Designing a minibinder against a Bacteroidia acetyltransferase

The target, an acetyltransferase from Bacteroidia: MVRYVKNAALDVFQTRQLRLMIDAHKVHEVPVTVGMIDLFDFDPFHNRAGLGIMVNQEWRGRGVAASALKLFMSYAFSTLGLHQLYCHISESNTASIKLFESAGFTLVGVKQEWLKTSKGYEDELMFQCFRPSSR

The starting binder, 76 residues long: MTDEEFERLAAEYARERADDPDAPDVGAVGLLQEDGTLVIFVFPMPAEEARELAEAAEKVDGRVRYFNPPPRLLRR

Here is the predicted structure of the unmutated complex.
């Protein structure tokens, strides 16, 4: 008899998306969500997915996003079997650009004037990172 | 940061989440901050995989540790 497993990882193959919460917990306090990792456009045939990370302003500058990205990349490459991850970052979001570059993402392309903002138009940058060959 | 301090905070977190119907059935990895805050990264994966992920991450950053008790088994 085959038993099904209630596991969010199994759900990603059906829903093609996955949202993970980042919580913070202090002694004797109720845990709070301080950020998230969003996996989107999951494609199990081409073994690729898009990814985004958000950390609340109060929690920025503490290494939370960098640690989350590092752990998520390990999960995506090892457990989900992905060949690559990619992301889309506004040219004005220098913190995210540095975060992803430090994690080994490289620039793939630029969509000129892709994003309308209150100050006009700005470019959207696309980055990618491949599964390490050594695993 | 100490192993006892990490394990205590992880147990408190698991207990607070034990009755949450939206809590994942598996898999959290913790990062203990210098100020005593536990930052939790929740990954939907089996316990064995979460432990392997945490062990690999601990080799690079010693503040990262596995605590992946299934919520239903640690609801106390």

The site combines a target strand around Asp23, the loop beyond His25, and a helix bearing Leu71, Ser74 and Tyr75. The binder's second strand pairs with the target strand, backbone to backbone. Every structure and binding outcome here is predicted from computer models, not measured. Each design substitutes binder residues in the incumbent, the best design so far, and is compared with it.

1. Does binding get worse or better with Ile40 to Val and Met45 to Leu? Prediction: better, most likely. On the second strand, Val40 keeps the backbone hydrogen bond to the target's Asp23 but gives up isoleucine's packing there. In the following loop, Leu45 rests on the target's Tyr75, as methionine does. This comparison cannot divide the credit, and both substitutions enter the incumbent.

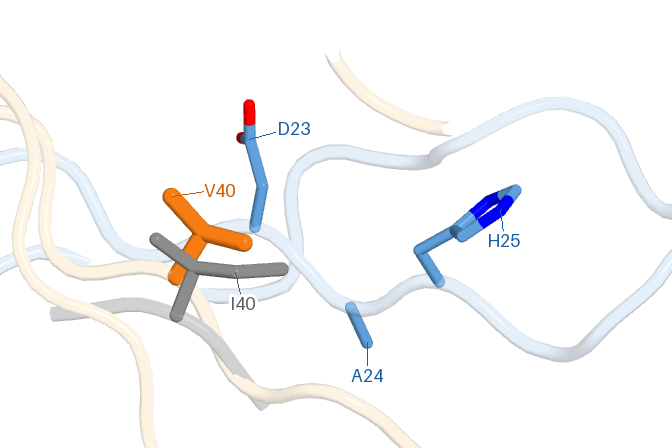
Ile40 to Val beside the target's Asp23 and His25, with the old side chain gray, the new one orange and target residues blue. Throughout, dashed lines are the polar contacts of just the one model drawn; a bond that most other predictions lack is treated as absent in the text.

2. Does Leu45 to Met give the target a stronger partner than the incumbent? Prediction: no, an equivalent one. Either greasy side chain covers the target's Tyr75. Since undoing this substitution costs little, Val40 probably explains the previous gain. Leu45 stays.

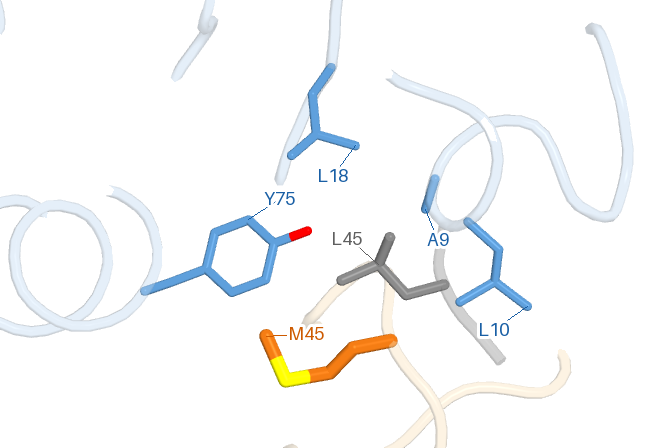
Leu45 to Met, with the target's Leu18 and Tyr75.

3. Does Leu73 to Val help or hurt? Prediction: neither. This position, in the binder's tail, has no lasting target contact with either side chain, so leucine remains.

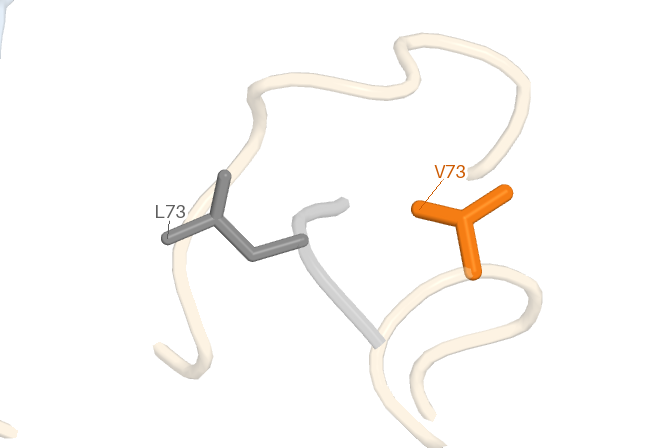
Leu73 to Val, with the old binder laid onto the new pose and no target residue near enough to draw.

4. Is binding worse or better with Asp22 to Glu? Prediction: most likely neither. The loop aspartate only grazes the target's Tyr4, and glutamate, longer but equally charged, finds no steady partner. The incumbent stands.

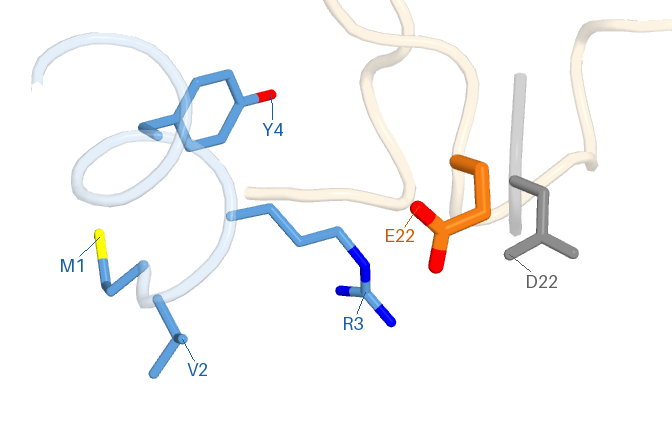
Asp22 to Glu near the target's Arg3 and Tyr4.

5. Would Phe41 to Val make a stronger partner? Prediction: yes, a stronger one. From the second strand, phenylalanine reaches the target's Leu20, Ile22, Ser67, Ala68 and Leu71. Valine keeps only Leu20 and Leu71, and the binder's Val42 loses a backbone bond to the target's Met21. However, the binder's Leu31 now settles against the target's Ser67 and Leu71. Perhaps the smaller side chain, well suited to a strand, lets its neighbors fit better. Val41 is carried forward.

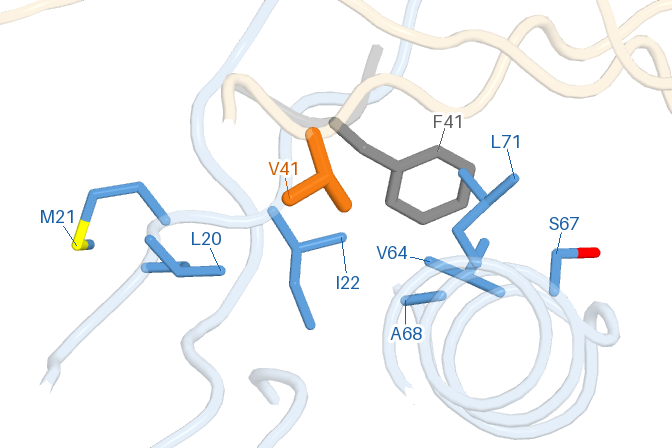
Phe41 to Val among the target's Leu20, Ile22, Ser67, Ala68 and Leu71.

6. Does Arg76 to His help or hurt? Prediction: neither. The binder's last residue makes no consistent target contact either way, which may explain why its charge matters little in this pose. Arginine stays.

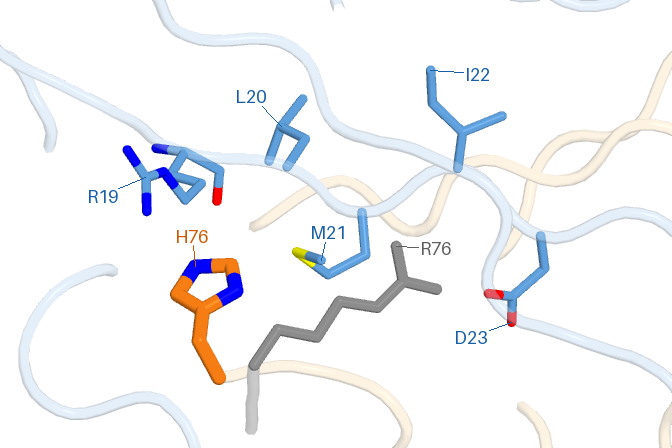
Arg76 to His near the target's Met21 and Asp23.

7. Does binding worsen or improve with Leu9 to Arg? Prediction: most likely neither. Leucine, in the first helix, lies against the target's His25 and Val27. Arginine's long stem still covers Val27, and it hydrogen-bonds to the His25 backbone, but the binder's Glu12 loses its bond to His25. The exchanges seem to cancel, and Leu9 remains.

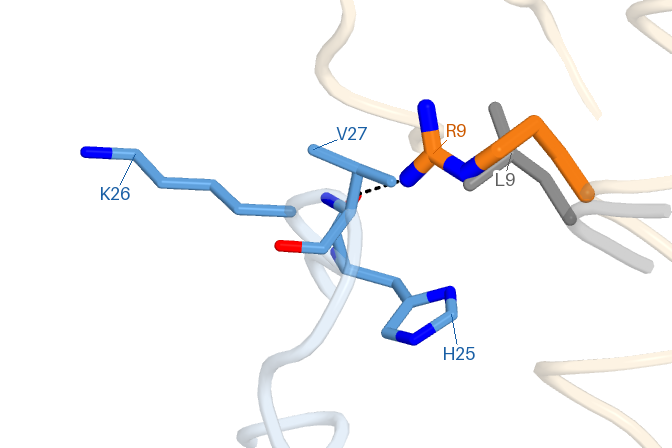
Leu9 to Arg beside the target's His25, Lys26 and Val27.

8. Does Pro24 to Thr offer the target a stronger partner? Prediction: no, an equivalent one. Threonine can loosen a loop and supplies a hydroxyl, but neither residue holds a contact with the target in this comparison. Proline is kept.

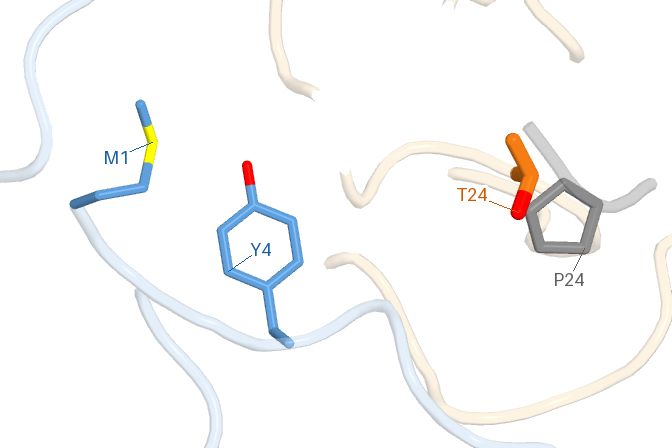
Pro24 to Thr near the target's Met1 and Tyr4.

9. Does Phe43 to Leu help or hurt? Prediction: it hurts. Just past the second strand, the phenylalanine ring nestles among the target's Leu20, Leu71, Phe72 and Tyr75. Leucine reaches only Tyr75. It apparently underfills this hydrophobic pocket, and new packing by other binder residues does not compensate. Phe43 stays.

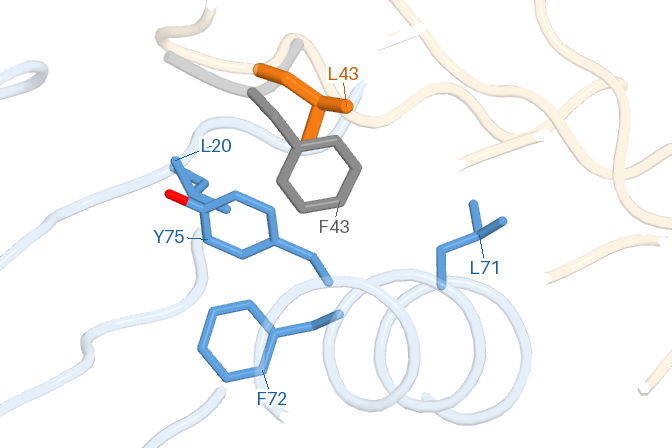
Phe43 to Leu among the target's Leu20, Leu71, Phe72 and Tyr75.

10. Is binding worse or better with Gly30 to Ile and Phe43 to Trp? Prediction: much worse, most likely. Gly30, on the first strand, just brushes the target's Leu71, while Phe43 fills the pocket. With both enlarged, the model cannot place the binder reliably, so there are no new contacts to interpret. Crowding is plausible, but either substitution could be responsible. Both are dropped.

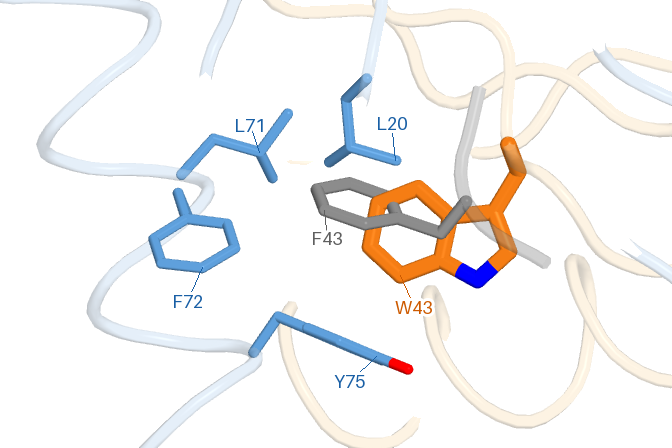
Phe43 to Trp, with the target's Leu20, Leu71, Phe72 and Tyr75.

11. Do Arg17 to Leu and Arg63 to Tyr make a stronger partner? Prediction: no, a weaker one. Arg17, in the first helix, forms a salt bridge with the target's Asp23, whereas Arg63, on the third strand, sits near the like-charged Lys70 of the target. Neither replacement keeps a target contact. Losing the bridge may outweigh easing the repulsion, though the two effects are not separated. Both arginines remain.

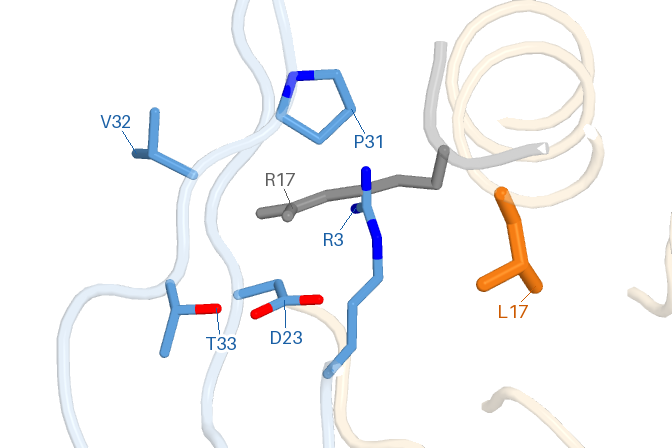
Arg17 to Leu near the target's Asp23 and Pro31.

12. Does Pro46 to Trp help or hurt? Prediction: neither. The loop proline stands clear of the target, and even tryptophan's large ring merely skims the target's Tyr4, Lys6 and Asn7. Bulk without snug packing seems to add little, and the incumbent holds.

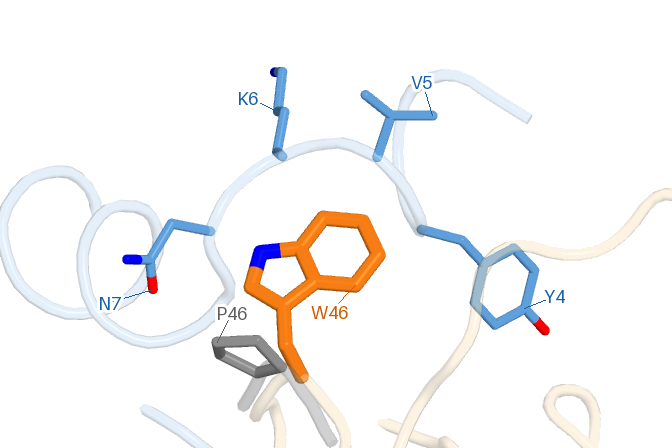
Pro46 to Trp beside the target's Tyr4, Lys6 and Asn7.

13. Does binding get worse or better with Phe43 to Leu and Leu53 to Thr? Prediction: worse, most likely. Leu43 again touches only the target's Tyr75. In the second helix, Thr53 keeps leucine's contact with Tyr75 and trades packing on the target's Ser74 for a hydrogen bond to its Thr79. Leu43 alone is already unfavorable, so we can say only that threonine does not rescue it. Neither is kept.

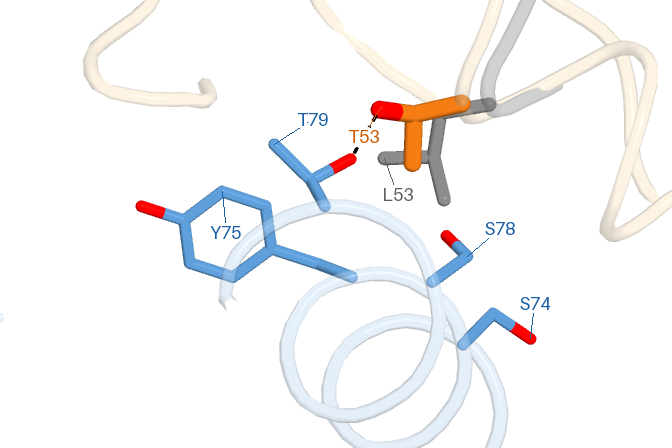
Leu53 to Thr beside the target's Ser74, Tyr75 and Thr79.

14. Would Thr37 to Gln give the target a stronger partner? Prediction: no, a weaker one. On the second strand, glutamine retains threonine's contact with the target's Lys26 and also reaches its Trp59. Elsewhere, the binder's Glu12 loses its bond to the target's His25, and the binder's Gln33 swaps packing on the target's Ser67 for a bond to its Gly63 backbone. These mixed changes do not clearly explain the decline. Thr37 stays.

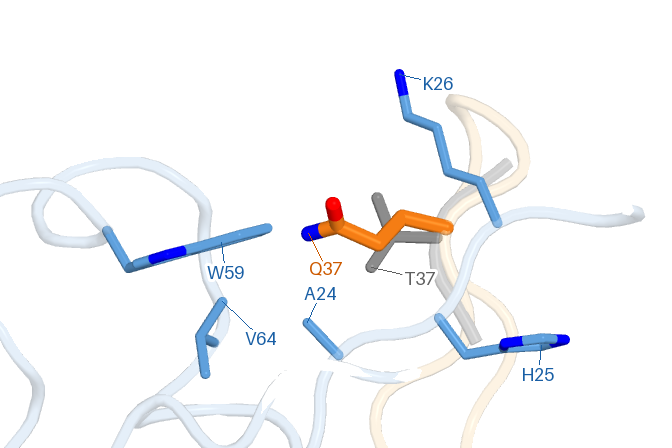
Thr37 to Gln beside the target's Lys26 and Trp59.

15. Does Ala57 to Gln help or hurt? Prediction: it helps greatly. From the second helix, alanine scarcely reaches the target's Ser74, while glutamine's longer arm and amide make a hydrogen bond to it. The pose also shifts: the binder's Met1 settles on the target's His25, Lys26 and Val27, as the binder's Leu9 leaves Val27 and its Glu12 leaves His25. The gain may reflect both the bond and the new seating. This design becomes the incumbent.

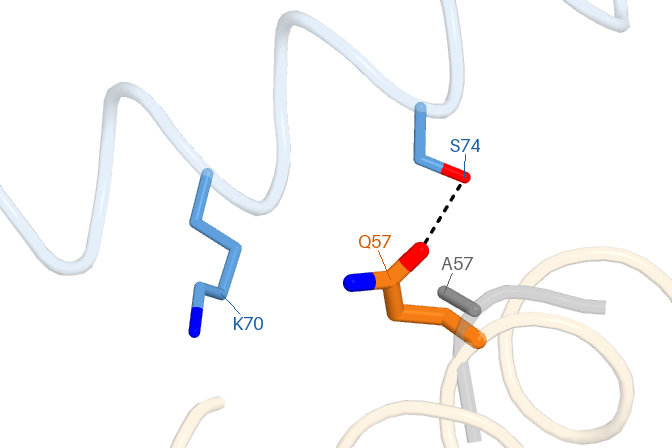
Ala57 to Gln beside the target's Lys70 and Ser74.

16. Is binding worse or better with Val40 to Ile? Prediction: much worse, most likely. Both residues make the backbone bond to the target's Asp23, but now it is valine that also packs there. With isoleucine, the binder's Met1 loses its hold on the target loop, while its Leu9 and Glu12 resume their earlier contacts. One extra methyl group seems to upset the new seating, and valine is again preferred. Val40 stays.

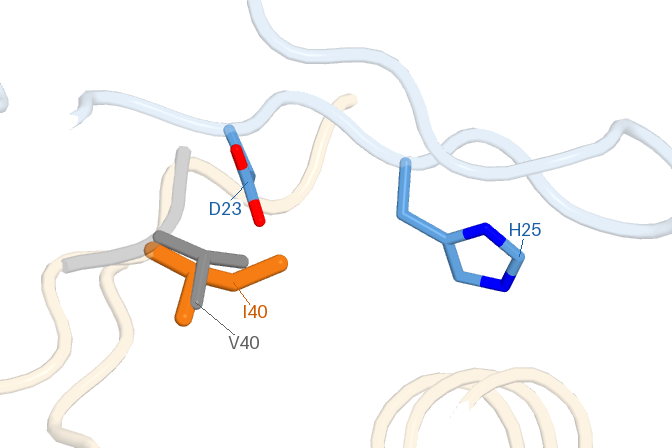
Val40 to Ile beside the target's Asp23 and His25.

The best design overall is design 15, carrying Ile40 to Val, Phe41 to Val, Met45 to Leu and Ala57 to Gln. It is predicted to bind far better than the start, with a confidently modelled interface.

Its sequence: MTDEEFERLAAEYARERADDPDAPDVGAVGLLQEDGTLVVVVFPLPAEEARELAEAQEKVDGRVRYFNPPPRLLRR

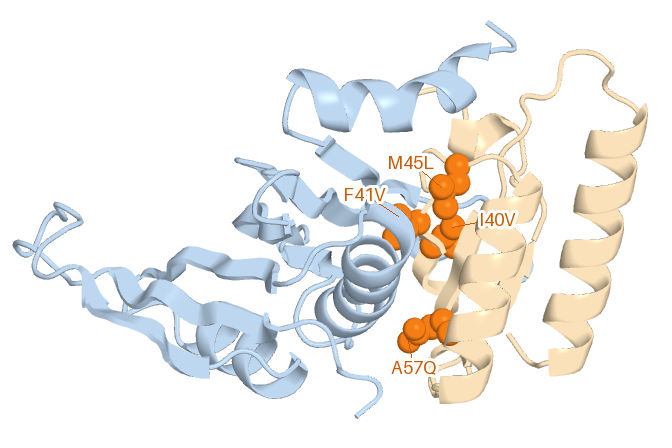
The final complex, with the target pale blue, the binder pale orange and side chains that differ from the start as orange spheres.

What does this target want? The predictions favor a binder strand paired through positions 38 and 40 with the target's His25 and Asp23, with compact valines at 40 and 41. They favor phenylalanine at 43, in the pocket formed by the target's Leu20, Leu71, Phe72 and Tyr75, with hydrophobic residues at 45 and 53 against Tyr75. At 57, they favor glutamine, long and polar enough to bond to the target's Ser74.

They argue against isoleucine at 40, phenylalanine at 41, leucine at 43 and glutamine at 37, and against enlarging 30 and 43 together or replacing both Arg17 and Arg63. Substitutions at loop positions with little target contact change little, but that may depend on the pose. In the final model, the binder's Leu73 lies on the target's Asp23 and Pro31, and its Arg76 forms a salt bridge with Asp23, so their earlier tolerance may no longer hold.